The target is an ANTAR domain-containing protein from Pedococcus bigeumensis.

Target sequence: MRIMNDNRNGSAVSEGDRLIAMATGVLMAWLGMNAPRAEKCLRRIAALMETRPADLALYLVDLAEKEAAAVGRDRADSGDAER

Starting binder sequence: SEEERFQREMRRLARREARGESTPEERARLRRLQERFYAELTDDPAERRILERLMKPILARYAERED

Folding the sequences together gives this model.
Amino acid sequence: MRIMNDNRNGSAVSEGDRLIAMATGVLMAWLGMNAPRAEKCLRRIAALMETRPADLALYLVDLAEKEAAAVGRDRADSGDAER
Amino acid sequence: SEEERFQREMRRLARREARGESTPEERARLRRLQERFYAELTDDPAERRILERLMKPILARYAERED
């Protein structure tokens, strides 16, 4: 068994970073925007509210979970067609 | 900066509307500021509509500041 203590702790990914990524994906789906645009919206709204993007992201993820449960199962067809 | 004043004024007016305290003039000013804010995010009316629906609860949740 090989034990690898590499760069895993070099950037202990915060929950905030995960929430921001998730919220960006939610906005992409709801708005039909690409990821850079959706993240810009997230950060612009957070700046307007004087809150951290991670705090706003948490709220959006929670809101999306209610909507996702209502939609049931959405196929994740994230543009895998190369042509 | 002017961007910070813009954001502060939007928050102030949104808080007053949420409390039922806004005057007609304040509501009209809020709408003008909102138009500018949304125009910087999207040109698509469908996207705008979704953003407006999302902004309502967001403003209510986070507009507790005194500024």

Every structure and every effect on binding described here is a model's prediction, with no laboratory measurement behind it.

The first step, Tyr62Phe in the binder's third helix, is predicted to be advantageous. The tyrosine rests on target Met49 and Thr51, and the phenylalanine keeps these partners while also reaching Asp55, Leu56 and Tyr59. Without its hydroxyl, the ring may settle more readily into this largely nonpolar patch, although binder Arg11 and Ile50 each lose a contact. This design becomes the reference, the best so far, on which further changes are made and judged.

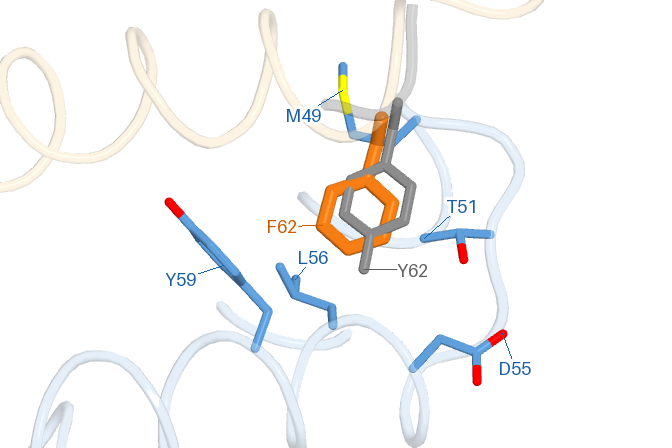
Tyr62Phe beside target Met49, Thr51, Asp55, Leu56 and Tyr59, with the old side chain in gray, the new one in orange and target residues in blue. Each close-up shows one of several predicted models, with close polar atoms joined by dashes; the text counts only contacts that most of the models share.

The second step combines Gln7Val, in the first helix, with Gly20Asp, in a loop, and the calculation disfavors it. Valine lies against target Leu48 as glutamine does, and neither residue at position 20 has a lasting contact with the target. The contacts leave the loss unexplained, though valine's modest helix propensity or the removal of a flexible glycine could contribute.

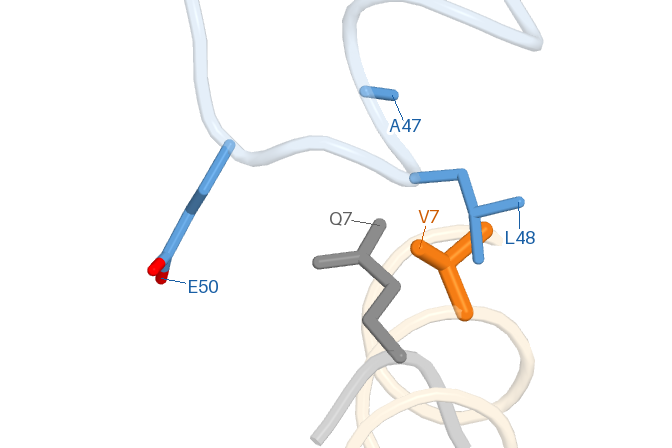
Gln7Val with target Ala47, Leu48 and Glu50.

Leu41Ala and Phe62Met together are predicted to be damaging. In the second helix, alanine gives up the leucine's packing against target Cys41 and Arg44, making a backbone hydrogen bond to Arg37 instead. Methionine trades the ring's broad patch for target Leu48. Binder Gln7 and Arg11 gain hydrogen bonds, but these apparently do not repay the lost packing, and the cost cannot be divided between the changes. The reference stays.

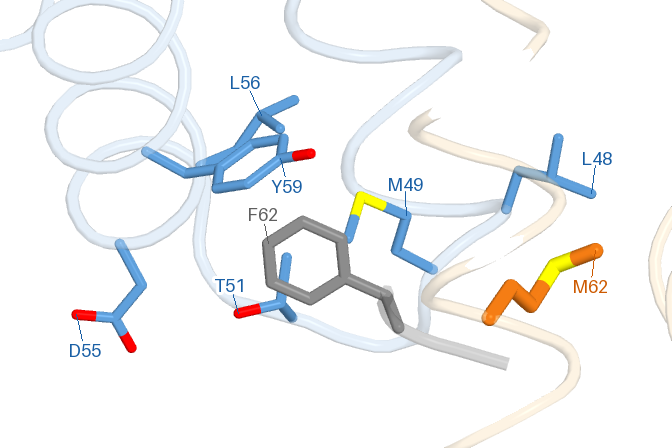
Phe62Met with target Leu48, Met49, Thr51, Asp55, Leu56 and Tyr59.

The calculation favors the next pair, Gln7Phe and Glu47Gln. Phenylalanine covers target Ala47 as well as Leu48, plausibly burying more nonpolar surface. In the third helix, Gln47 stays against target Met33 and adds a hydrogen bond to the backbone of Leu31, as suits an amide that can donate where a carboxylate cannot. Binder Arg11 also recovers its hydrogen bond to the backbone of target Leu48. Either change could account for the gain, and both enter the reference.

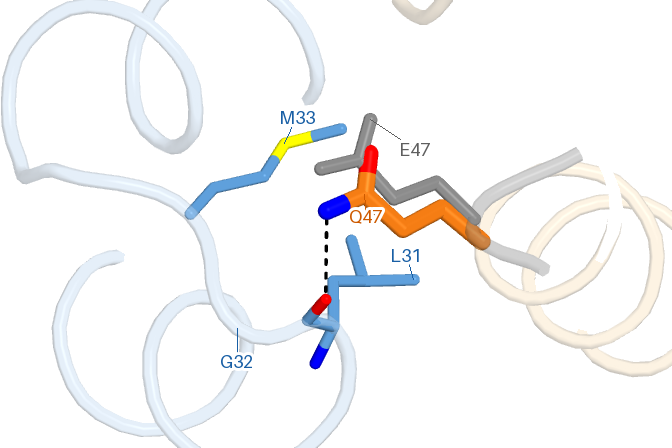
Glu47Gln with target Leu31, Gly32 and Met33.

Arg11Glu with Arg61Glu is strongly disfavored by the calculation. Binder Arg11 hydrogen-bonds to the backbone of target Leu48, lies along Leu48, Met49 and Glu50, and forms a salt bridge with Glu50. Glutamate merely grazes Leu48 and brings a negative charge toward an acidic partner. Position 61, in the third helix, keeps its contact with target Tyr59, so position 11 is the likelier culprit. Neither change is kept.

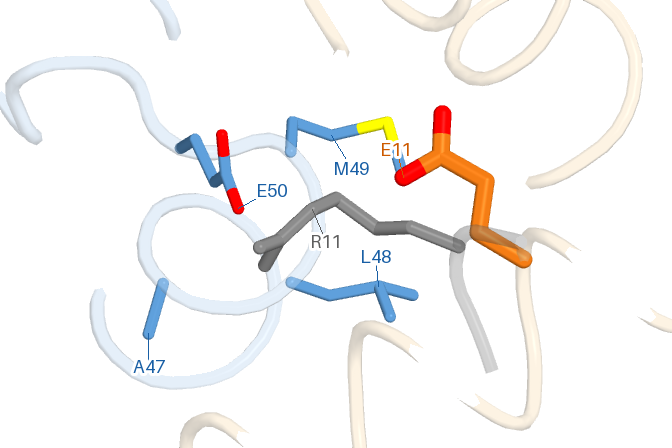
Arg11Glu with target Ala47, Leu48, Met49 and Glu50.

Glu52Ala and Leu59Phe, both in the third helix, are predicted to be advantageous. Position 52 has no persistent target contact before or after. At position 59, leucine touches only target Met49, whereas the larger ring spans Leu48 and Met49. That added coverage is the visible explanation, although alanine might also help by stabilizing the helix. The pair is carried into the reference.

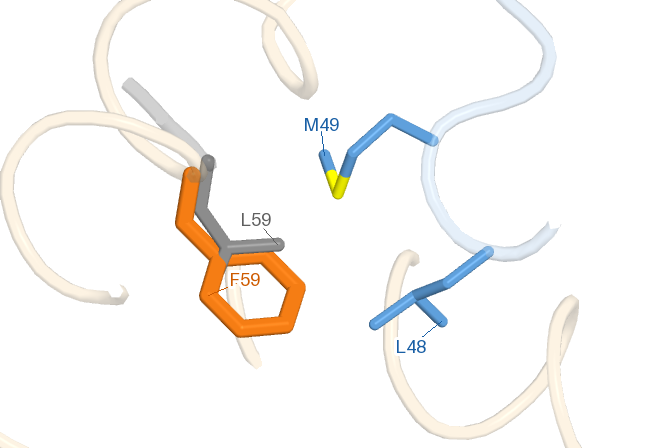
Leu59Phe with target Leu48 and Met49.

The seventh step, Arg11Pro with Phe62Glu, is predicted to be severely damaging and is discarded. The model cannot place this binder reliably, so its new contacts are unknown. Proline probably disturbs the first helix while removing the arginine that engages target Leu48 and Glu50, and glutamate puts a charge where a ring lay on target Met49, Thr51, Leu56 and Tyr59.

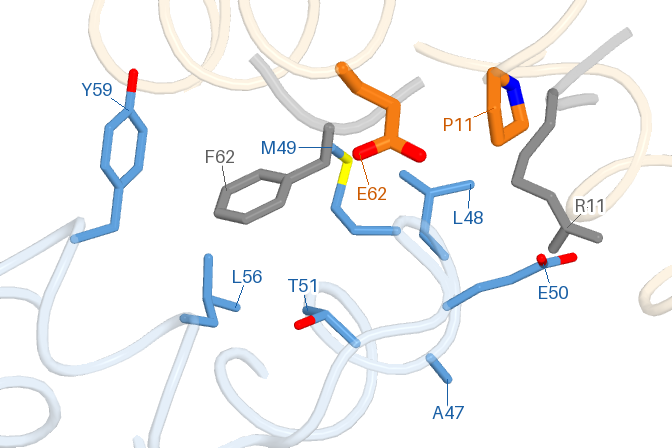
Phe62Glu and Arg11Pro with target Ala47, Leu48, Met49, Glu50, Thr51, Leu56 and Tyr59.

Ala18Ile, in the first helix, is predicted to be tolerated, without displacing the reference. Neither side chain has a steady partner on the target, so the extra nonpolar bulk presumably has nothing to bury against there.

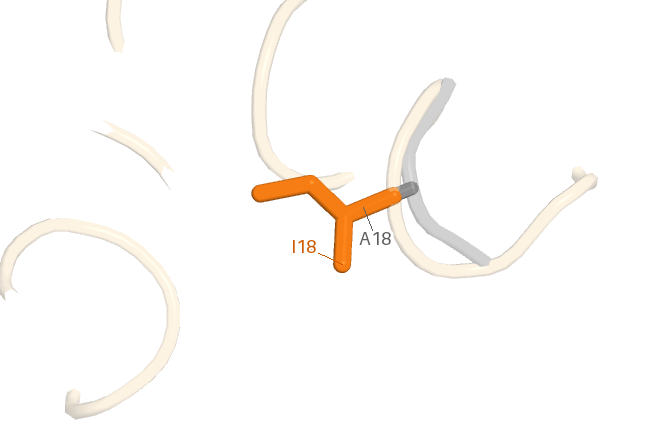
Ala18Ile, with no target residue near enough to be drawn.

The calculation is likewise indifferent to Met10Ile combined with Thr42Ser, and the reference stands. Isoleucine takes over the methionine's contact between the first helix and target Leu48. In the loop after the second helix, threonine rests on target Met33, while the smaller serine only brushes Met33 and Arg37, apparently at little cost.

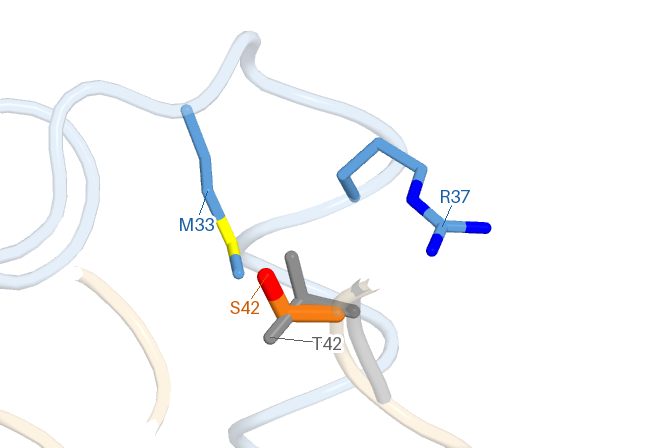
Thr42Ser with target Met33 and Arg37.

Glu40Pro together with Met55Arg is heavily disfavored by the calculation and is not retained. Proline, late in the second helix, loses the salt bridge to target Arg44, though its backbone hydrogen-bonds to Arg37. In the third helix, methionine packs against target Ile45, whereas arginine finds no stable partner. Both a strained helix and the loss of a hydrophobic contact are plausible causes, and the packing gained by binder Phe7 and Arg11 does not make up for them.

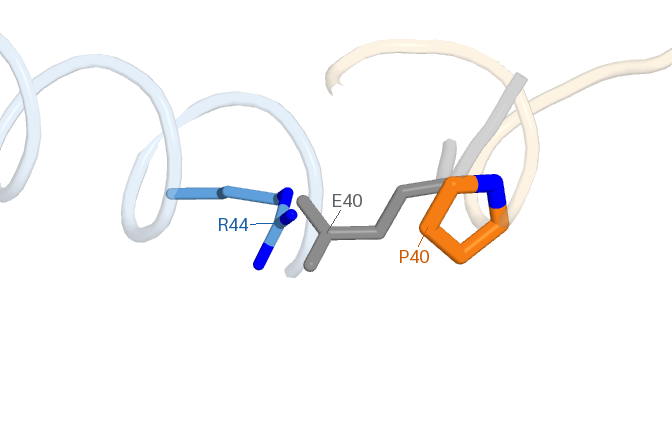
Glu40Pro with target Arg44.

For Leu41Ile with Met55Asn, the prediction is again very damaging, leaving the reference as it was. Isoleucine preserves the packing on target Cys41 and Arg44 and adds a backbone hydrogen bond to Arg37. Asparagine loses target Ile45, which binder Tyr38 now touches. This step and the previous one both put a polar residue at position 55, suggesting that Ile45 needs a nonpolar partner there. Neither isolates that change, however, and both also cost binder Gln47 a hydrogen bond to the backbone of target Gly32.

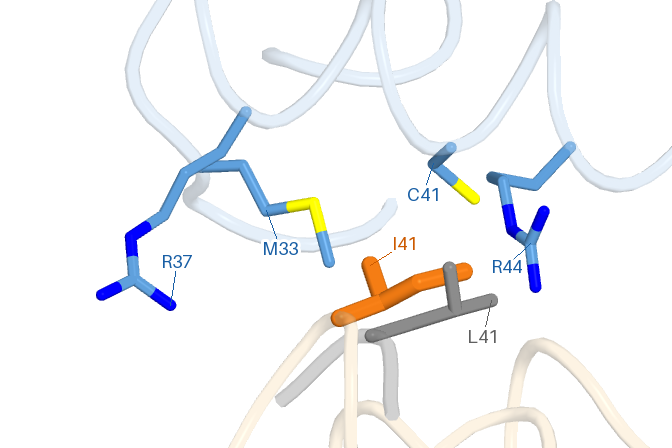
Leu41Ile with target Met33, Arg37, Cys41 and Arg44.

On its own, Thr42Ser is predicted to be tolerated and is not adopted. Firm contact with target Met33 again gives way to a light touch on Met33 and Arg37, so the threonine's methyl group seems dispensable. By implication, Met10Ile was also close to neutral in the earlier pair.

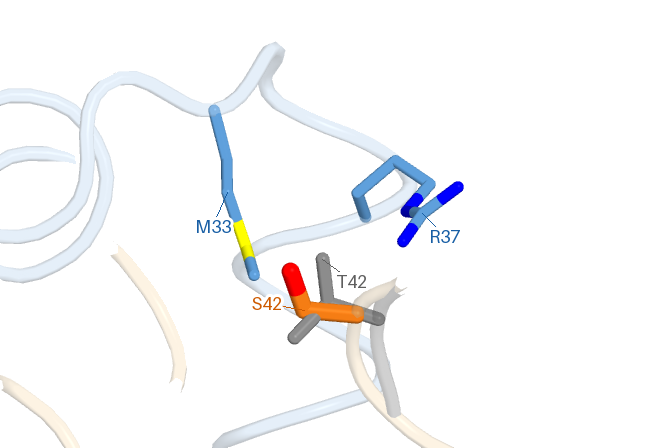
Thr42Ser with target Met33 and Arg37.

The calculation strongly disfavors Phe37Leu with Phe59Ile, and the reference keeps both rings. From the second helix, Phe37 covers target Arg44, Ile45 and Leu48, while leucine scarcely reaches Arg44 and Leu48. Isoleucine at position 59 holds target Met49 but loses Leu48. Both replacements remain hydrophobic, so size and shape probably matter here, though the share of each change is unknown.

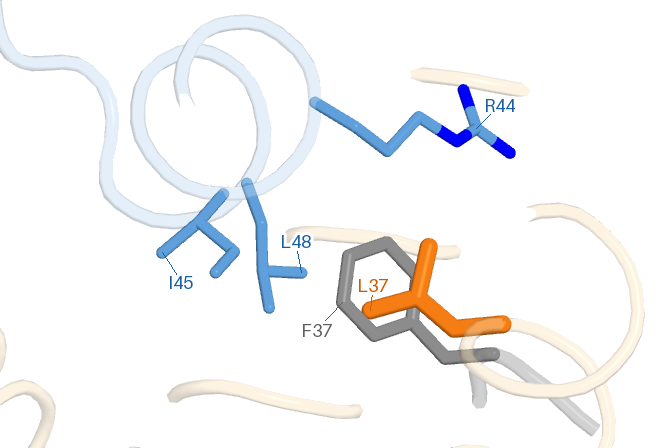
Phe37Leu with target Arg44, Ile45 and Leu48.

Met10Phe is predicted to be neutral and is left out. The ring meets target Leu48 just as methionine does, with minor gains and losses of contact elsewhere. Together with the isoleucine result, this suggests that position 10 accepts nonpolar side chains of varied shape.

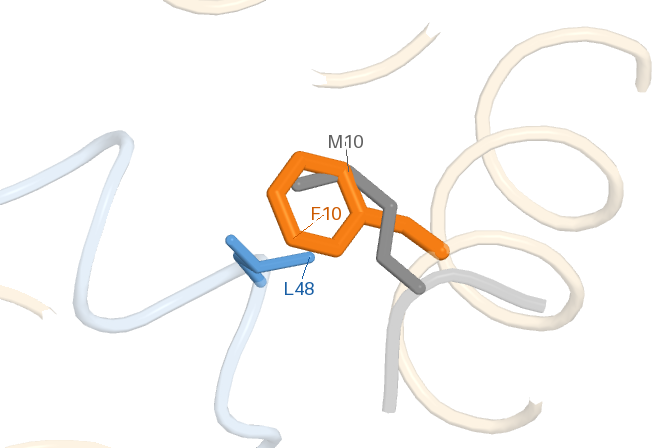
Met10Phe with target Leu48.

With Glu40Gln, the calculation finds little difference, and the reference is unchanged. The salt bridge to target Arg44 becomes a hydrogen bond to the same residue. The charge thus appears unnecessary, which makes the lost salt bridge an unlikely explanation for the earlier result with Glu40Pro and Met55Arg.

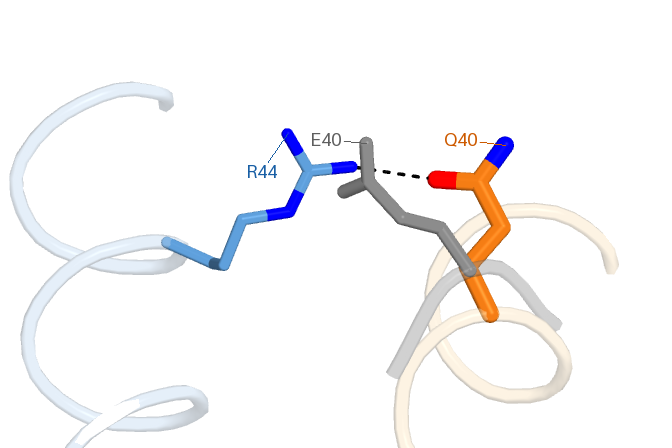
Glu40Gln with target Arg44.

The reversion Phe62Tyr is predicted to be tolerated, and phenylalanine stays. Tyrosine keeps target Met49 and Thr51 but gives up Leu56 and Tyr59. The contacts do not explain why the advantage seen in the first step fades here. The preference between these rings may depend on the changes made since.

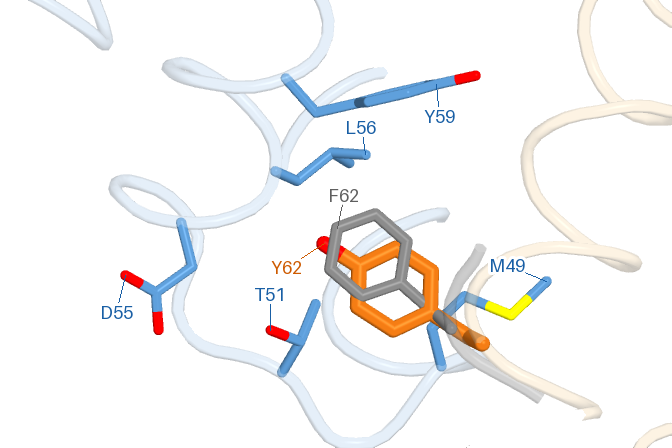
Phe62Tyr with target Met49, Thr51, Asp55, Leu56 and Tyr59.

Phe7Leu is predicted to be highly damaging and is rejected. Leucine touches the same target residues, Ala47 and Leu48, so the contacts alone do not account for the drop. A broad, flat ring may cover this stretch of helix more fully. The result supports a role for Gln7Phe in the gain at the fourth step.

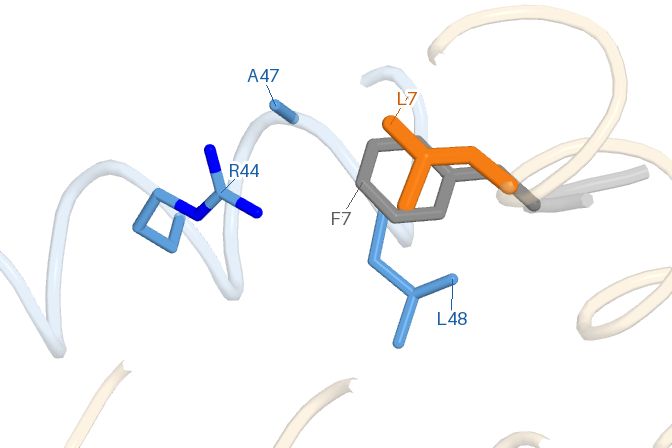
Phe7Leu with target Arg44, Ala47 and Leu48.

The calculation disfavors Arg11Lys, so arginine remains. Lysine preserves the salt bridge to target Glu50 but loses the hydrogen bond to the Leu48 backbone and the packing on Met49 and Glu50. Positive charge seems to be only part of the requirement, with arginine's reach and guanidinium group supplying the rest.

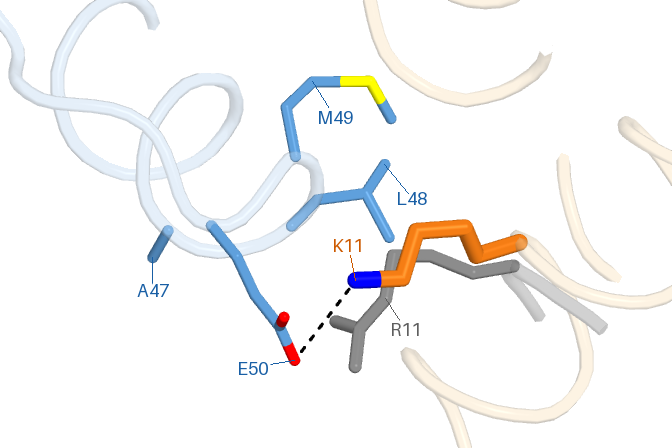
Arg11Lys with target Ala47, Leu48, Met49 and Glu50.

Made alone, Leu41Ala is predicted to be very damaging and is not kept. Leucine packs against target Cys41 and Arg44, whereas alanine only skims Met33 and Cys41. Binder Gln47 and Leu51 also lose their packing on target Met33 and Leu31, respectively, suggesting that the leucine helps seat its neighbors. This change could by itself explain the loss at the third step.

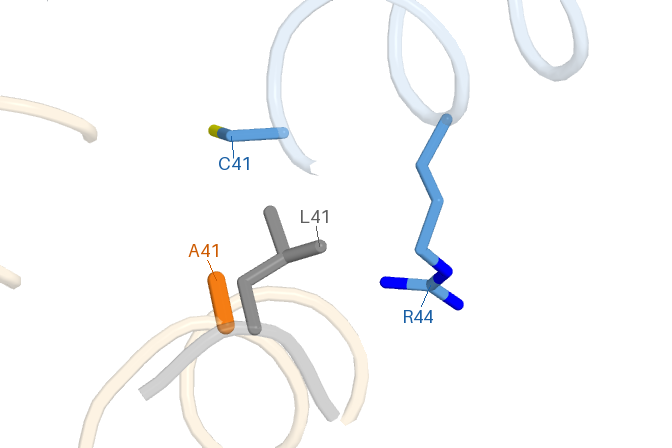
Leu41Ala with target Cys41 and Arg44.

The best design overall is the reference from the sixth step, carrying Gln7Phe, Glu47Gln, Glu52Ala, Leu59Phe and Tyr62Phe. The calculation favors it greatly over the starting design and models its interface with confidence.

Final binder sequence: SEEERFFREMRRLARREARGESTPEERARLRRLQERFYAELTDDPAQRRILARLMKPIFARFAERED

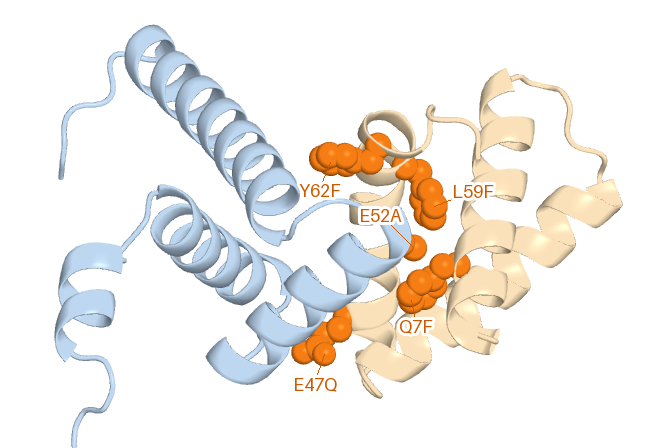
The final complex, with the target in pale blue, the binder in pale orange and the side chains that differ from the start as orange spheres.

Against this target, the predictions favor broad nonpolar coverage of Ile45, Leu48, Met49 and their neighbors. On the binder, that means phenylalanine at position 7 and, on evidence from paired changes, at 37 and 59, with phenylalanine or tyrosine at 62. Position 41 needs a bulky hydrophobic residue such as leucine against target Cys41 and Arg44, and position 55 probably needs a nonpolar one against Ile45. Binder Ile50, Leu51, Leu54 and Ile58 add further packing but were never varied.

Among polar residues, the predictions favor arginine at binder position 11, engaging both target Glu50 and the Leu48 backbone. Glutamine at binder position 47 suits the backbone of target Leu31 and Gly32, though its benefit was not isolated. Binder positions 10, 18, 40 and 42 accept the conservative or nonpolar replacements tried. The predictions argue against shrinking the large hydrophobic side chains at 7 and 41 and, less directly, against prolines in the contacting helices, polar residues at 55, and acidic residues at 11 or 62.